Client: The target is an HTH cro/C1-type domain-containing protein from Capnocytophaga: MISRIYLTFAIRNETKKKQSSEIKIKAKRKMRVVKIKNEVLEKLKEDERAIAHLFLKTNVPITTLKRWITANDEKLTMYGVLLAISEITQTEITEIVEIEES

The starting antibody Fv is: VH: QVQLVQSGAEVKKPGASVKVSCKASGYNFAYRIINWVRQAPGQGLEWMGWIFPLSGNTNYAQKVQGRVTMTADTSTSTAYMDLRSLRSDDTAVYYCARFLPPIPITGSSDMDVWGQGTTVTVSS VL: DIVMTQTPLSLSVTPGQPASISCKSSQSLVRGYGYSSLYWYLQKPGQPPQLLIYEVSNRASGVPDRFSGSGSGTDFTLKISRVEAEDVGIYYCMQYSFLPATFGQGTKVEIK

Predicted structure:
């Protein structure tokens, strides 16, 4: 479930050290996360019929889709979900997503 | 220069089938829905259905459900509309069209684009 | 299916005079965030339809500002402030808020 190596390391001298191997590994492995662009999320969030369309195409419950949209959950970037968003918006997948570094 | 170019006119007998092609250029064909709209002589416009080329998903108007198949070939950027069991009231000009989408994501000057039309005449 | 009803079905206009076309839907076209996918097309003789107005009131690229759209819910209007000879043809409203997409019957506009 959880990366034991997490971001714990690079920050404080003593926390740097007590987390040194774990934080170094996380710091070295910069997290790259593919996310839906905020402008796309705002359009989807406010259009209940778009969310219903996503449900019909993905079989993900509407309440789950709403949670994912609110949180910009990375599961929105599963290929089947991206295809459905692309169909609704008629937008290239590369214009729907962005890469965030944490 | 976004373009949709359709195949030529067809004359068919009742009971036959017709397959109209619509070749797209000037944009990424896979990501835009292609609609099919027909117009009988002296009549208004009638939406027949659409296809999303990337996924192959379709939606058909009830009047033609069961008689129409819409397909897309992304390698040639060509959409097809195959109408079977033709009747005389299928005589019409058939258009393919790329409508402006109902949920605009970009603010750019996207374009509504129509093919030139394909006349299909069904007569005995 | 959403029925789109246009009035009048025919309109004869003196050049330079205004024209107004009504389009009424059998159900509200409002979607989330308040948008309605209501389009106006002009079909000139021998040509495919061309888009004039999208989403009720937005002019398509290259469309003169004498064309304007308005309305909400079920009632929509296309206005031509000063009809010109090039405006002759058949005007259609179309809704794309819900499938199937549906068109009005058309309004023929001609110069008298």
């Amino acid at each position: 479930m959880i990366s034991r190596i997490y971001l714990t390391f690079a920050i404080r001298n003593e926390t740097k050290k007590k987390q040194s191997s774990e934080i170094k590994i996380k710091a070295k492995r910069k997290m790259r996360v593919v996310k839906i662009k905020n402008e796309v999320l705002e359009k989807l969030k406010e259009d209940e019929r778009a969310i219903a369309h996503l449900f019909l195409k993905t079989n993900v419950p509407i309440t789950t889709l709403k949670r994912w949209i609110t949180a910009n959950d990375e599961k929105l970037t599963m290929y089947g979900v991206l295809l459905a968003i692309s169909e609704i918006t008629q937008t290239e997948i590369t214009e729907i997503v962005e890469i965030e570094e944490s | 220069q976004v373009q949709l170019v359709q195949s030529g006119a067809e004359v068919k007998k009742p009971g036959a089938s017709v397959k109209v092609s619509c070749k797209a250029s000037g944009y990424n064909f896979a990501y835009r829905i292609i609609n099919w709209v027909r117009q009988a002589p002296g009549q208004g416009l009638e939406w027949m259905g659409w296809i999303f080329p990337l996924s192959g998903n379709t939606n058909y108007a009830q009047k033609v459900q069961g008689r129409v198949t819409m397909t897309a070939d992304t390698s040639t950027s060509t959409a097809y509309m195959d109408l079977r069991s033709l009747r005389s009231d299928d005589t019409a000009v058939y258009y393919c069209a790329r409508f402006l989408p109902p949920i605009p994501i970009t603010g750019s000057s996207d374009m509504d684009v129509w093919g030139q039309g394909t006349t299909v005449t069904v007569s005995s | 299916d959403i029925v789109m009803t246009q009035t009048p079905l025919s309109l004869s206009v003196t050049p330079g005079q205004p024209a107004s076309i009504s389009c009424k839907s059998s159900q509200s076209l409002v979607r989330g965030y308040g948008y309605s996918s209501l389009y106006w097309y002009l079909q000139k003789p021998g040509q495919p339809p061309q888009l004039l107005i999208y989403e009720v009131s937005n002019r398509a690229s290259g469309v003169p500002d004498r064309f304007s759209g308005s309305g909400s819910g079920t009632d929509f209007t296309l206005k031509i402030s000063r009809v010109e000879a090039e405006d002759v043809g058949i005007y259609y409203c179309m809704q794309y808020s819900f499938l199937p997409a549906t068109f009005g019957q058309g309004t023929k506009v001609e110069i008298k």

Consultant: All structures and binding effects here are computed predictions, not measurements.

Client: Numbering each chain sequentially, heavy-chain I33 touches target Q90 and hydrogen-bonds to it through the backbone. Heavy-chain W50 meets target E87, and F52 meets target S86 and E87. Does the I33->S, W50->F, F52->L variant gain or lose affinity?

Consultant: It is predicted to lose affinity. No reliable pose emerges, so contacts cannot tell us why.

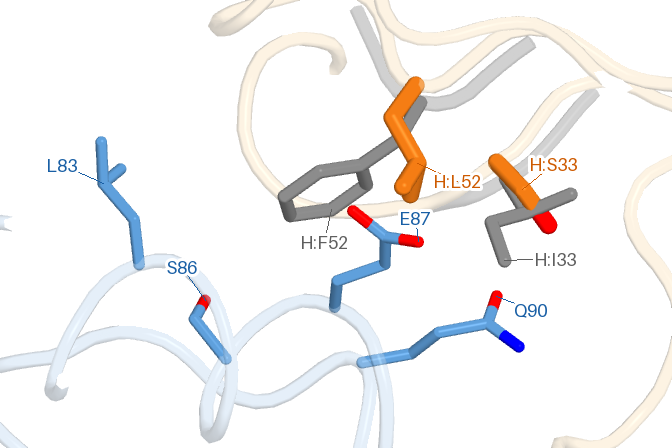
Heavy-chain F52->L and I33->S on the earlier pose, with old side chains gray, new ones orange and target S86, E87 and Q90 blue. Each close-up shows one of several predicted models, with close polar atoms joined by dashes; the text counts only contacts that most of the models share.

Client: How would heavy-chain I33->E alone fare at that Q90 contact?

Consultant: Likely worse than the starting design. It adds charge, but the placement is too uncertain to explain the loss.

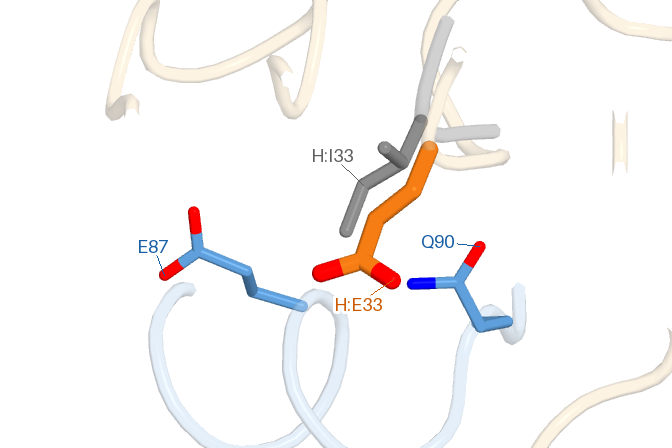
Heavy-chain I33->E beside target E87 and Q90.

Client: Are heavy-chain I33->L and F52->S, facing target Q90, S86 and E87, worth making?

Consultant: Probably not; predicted binding falls, with no dependable pose. Losing the aromatic ring may cost packing, though neither substitution is isolated.

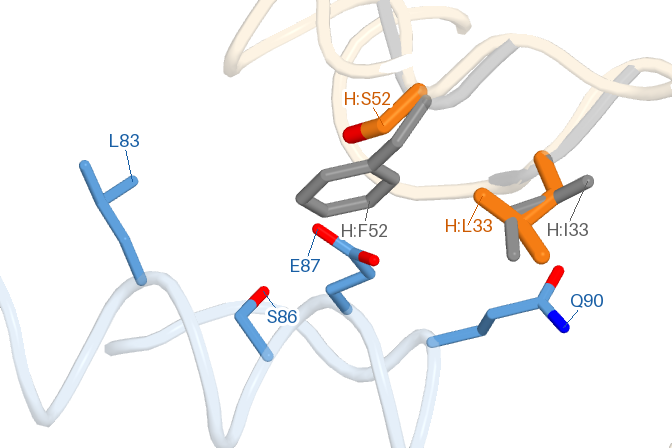
Heavy-chain I33->L and F52->S on the earlier pose, near target S86, E87 and Q90.

Client: Heavy-chain R32 hydrogen-bonds to target Q90, while light-chain G32 grazes target E46 and D47. Would R32->Y with G32->D make the binder stickier?

Consultant: No, it is predicted to be less sticky, its placement unresolved. A lost hydrogen bond or repulsion between acids could contribute.

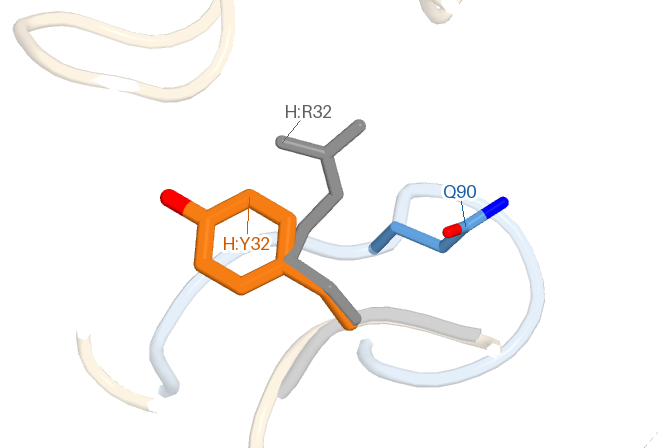
Heavy-chain R32->Y on the earlier pose, beside target Q90.

Client: Heavy-chain F52 rests against target S86 and E87, L54 against target L83, and P101 against target Q90. Do F52->V, L54->W and P101->A together raise or lower affinity?

Consultant: They lower predicted affinity and give no trustworthy pose. Resizing three packing residues may spoil the fit.

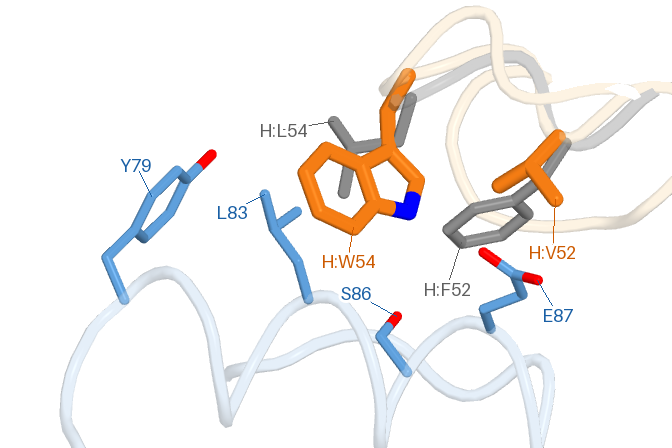
Heavy-chain L54->W and F52->V on the earlier pose, near target L83, S86 and E87.

Client: Heavy-chain P102 only brushes target Q90. How would P102->L compare?

Consultant: It is predicted to bind better and becomes the running best. Leucine packs against target I88. Neighboring heavy-chain I103 trades target K43 for A50 and I88, adding a backbone hydrogen bond to I88, although heavy-chain W50 leaves target E87. Removing proline may let this loop settle against nonpolar surface.

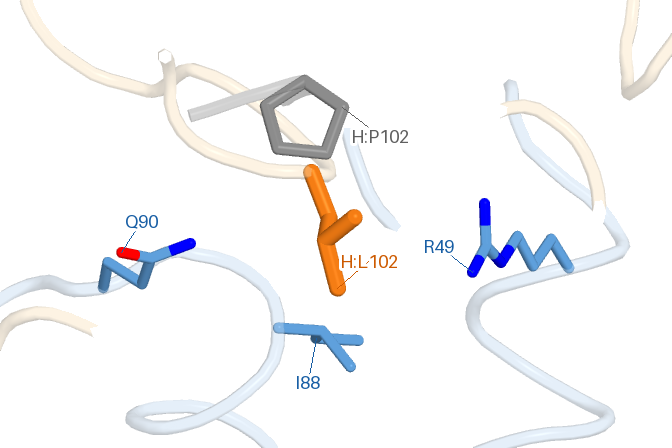
Heavy-chain P102->L with target R49, I88 and Q90.

Client: Heavy-chain P104 skims target K43; light-chain Y33 has packing and a backbone hydrogen bond with target E46. Is P104->R plus Y33->K worth it?

Consultant: Probably, yes. A gain is predicted, and both carry forward. Arginine still only skims K43, lysine keeps just the backbone bond, and heavy-chain W50 regains target E87. Positive charge may suit the nearby acids, but neither substitution earns separate credit.

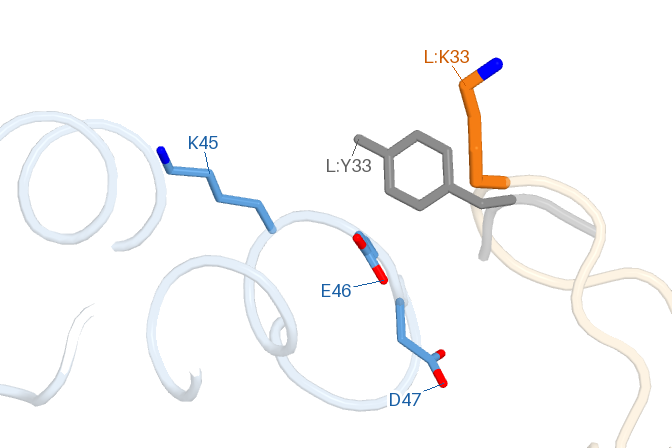
Light-chain Y33->K near target K45, E46 and D47.

Client: Heavy-chain S55 contacts target L83, light-chain Y35 hydrogen-bonds to target E46, and light-chain S37 has no lasting contact. Would S55->Q, Y35->W and S37->V tighten binding?

Consultant: No, modelled binding is far weaker. Glutamine keeps L83, but tryptophan loses E46, valine stays out of contact, and heavy-chain R32 loses its bond to target Q90. Those missing polar contacts may matter.

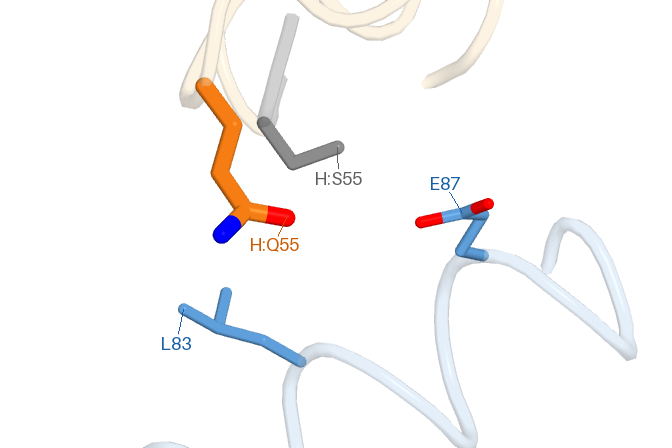
Heavy-chain S55->Q beside target L83 and E87.

Client: Heavy-chain T106 hydrogen-bonds to target E39 through backbone and side chain. Does T106->N gain or lose affinity?

Consultant: Neither, by prediction, so threonine stays. Asparagine makes no persistent contact, suggesting those bonds contribute little.

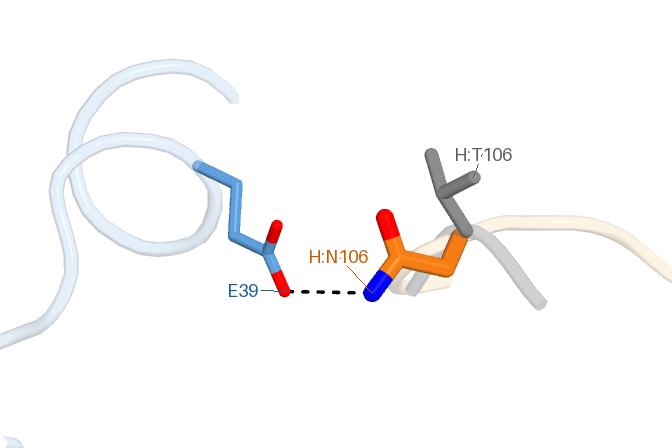
Heavy-chain T106->N near target E39.

Client: Heavy-chain Y31 lies against target S86, T91 and E92, while heavy-chain R32 and T106 bond to target Q90 and E39. How would Y31->L, R32->P and T106->Y fare?

Consultant: Far worse in the predictions, with no settled pose. Lost aromatic packing or a loop distorted by proline could be responsible.

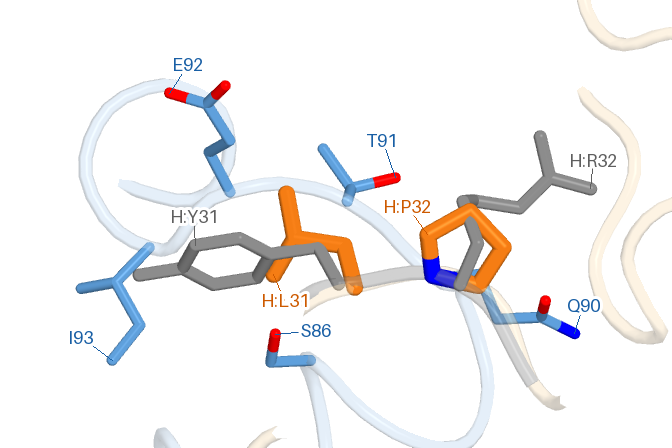
Heavy-chain Y31->L and R32->P on the earlier pose, near target S86, Q90, T91 and E92.

Client: Heavy-chain I103 nestles among target K43, D47, A50, I88 and T89. Is I103->R worthwhile?

Consultant: Probably not; predicted binding falls sharply, without a reliable pose. A long, charged side chain probably fits this partly nonpolar site poorly.

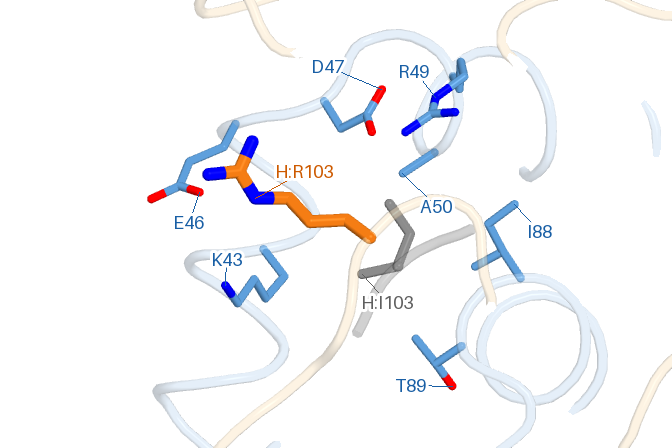
Heavy-chain I103->R on the earlier pose, among target K43, D47, A50, I88 and T89.

Client: Heavy-chain R104 grazes target K43, and light-chain S97 grazes target R49. Would R104->Y with S97->E be stickier?

Consultant: No, expect it to be less sticky. Glutamate gains a salt bridge to R49 and tyrosine still grazes K43, but light-chain K33 loses its backbone bond to target E46. The bridge may not repay that loss and the reduced positive charge.

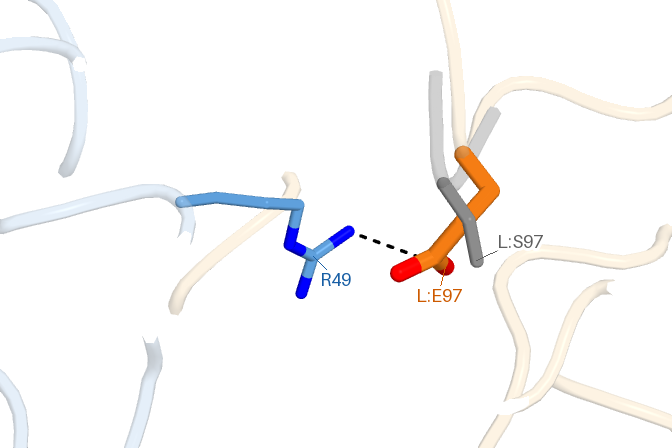
Light-chain S97->E beside target R49.

Client: Heavy-chain I33 holds target Q90, N57 hydrogen-bonds to target E87, and L102 now only brushes target R49 and I88. Do I33->E, N57->S and L102->F gain or lose affinity?

Consultant: The predicted gain is large, making this the running best. Glutamate keeps the Q90 contacts and adds a hydrogen bond, serine bonds to target K57, and phenylalanine packs against target R49, A50 and I88. Heavy-chain S55 now bonds to target E87. The ring may fill its site better, but credit cannot be divided. Since I33->E alone hurts the starting design, its effect may depend on context.

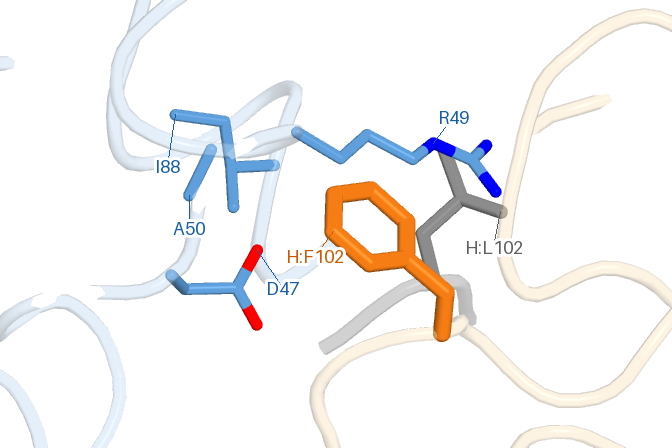
Heavy-chain L102->F with target R49, A50 and I88.

Client: Heavy-chain Y31 leans on target T91 and E92, and heavy-chain S57 bonds to target K57. How would Y31->R with S57->Y do?

Consultant: Predicted binding is far worse, and the pose is uncertain. Arginine may pack less well than the ring, or tyrosine may crowd serine's site.

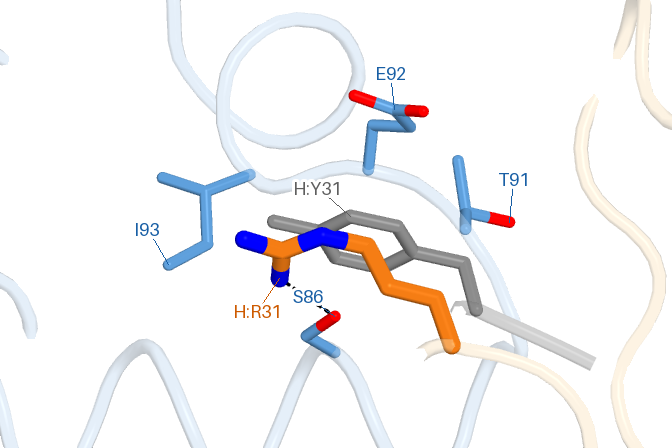
Heavy-chain Y31->R near target S86, T91, E92 and I93.

Client: Light-chain R31 forms a salt bridge with target D47. Is R31->W worth it?

Consultant: Probably not; a steep drop is predicted. Tryptophan touches target D47 and R49 but cannot pair charges, which likely matters more than the added packing.

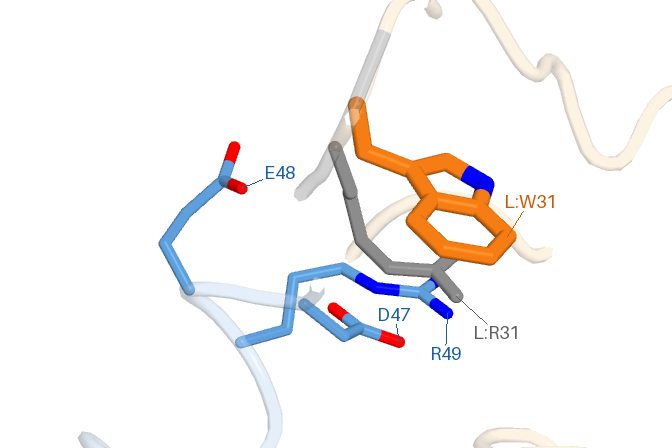
Light-chain R31->W beside target D47, E48 and R49.

Client: Light-chain K33 now has a salt bridge to target E42 and rests against target K45. Would K33->L make the binder stickier?

Consultant: No, computed binding weakens. Leucine hardly reaches target E42, K45 or E46, and light-chain G32 loses its backbone bond to target E48. Charge again appears useful in this loop.

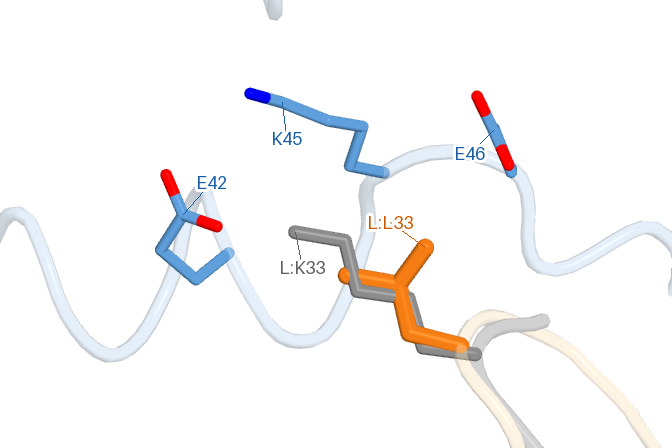
Light-chain K33->L near target E42, K45 and E46.

Client: Which design is best overall?

Consultant: The one carrying heavy-chain I33->E, N57->S, P102->F and P104->R with light-chain Y33->K. It is predicted to bind far better than the start, with a confidently modelled interface: VH: QVQLVQSGAEVKKPGASVKVSCKASGYNFAYREINWVRQAPGQGLEWMGWIFPLSGSTNYAQKVQGRVTMTADTSTSTAYMDLRSLRSDDTAVYYCARFLPFIRITGSSDMDVWGQGTTVTVSS VL: DIVMTQTPLSLSVTPGQPASISCKSSQSLVRGKGYSSLYWYLQKPGQPPQLLIYEVSNRASGVPDRFSGSGSGTDFTLKISRVEAEDVGIYYCMQYSFLPATFGQGTKVEIK

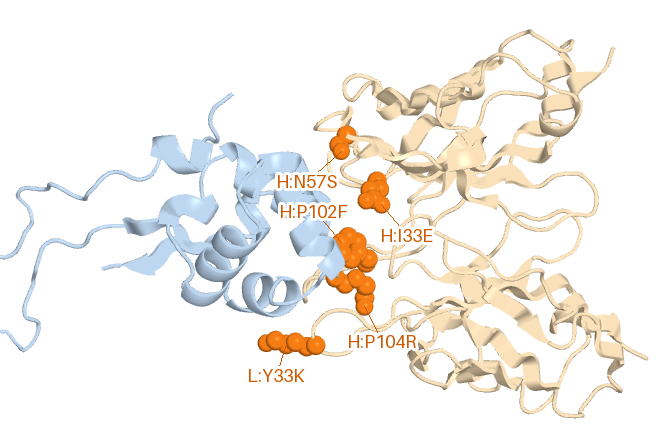
The final complex, with the target pale blue, the binder pale orange and substituted side chains as orange spheres.

Client: What does this target want from a binder?

Consultant: The predictions favor hydrophobic heavy-chain F102 and I103 around target I88, and positive light-chain R31 and K33 opposite target D47 and E42. They also favor hydrogen bonds from heavy-chain R32 and E33 to target Q90, aromatic heavy-chain Y31 and F52 along target S86 to E92, and small, polar heavy-chain S55 and S57, though that support comes from combined substitutions. The bonds to target E39 seem dispensable.

Avoid arginine at heavy-chain 103 and hydrophobic replacements for the light-chain salt bridges, and do not assume heavy-chain I33->E helps without its accompanying substitutions.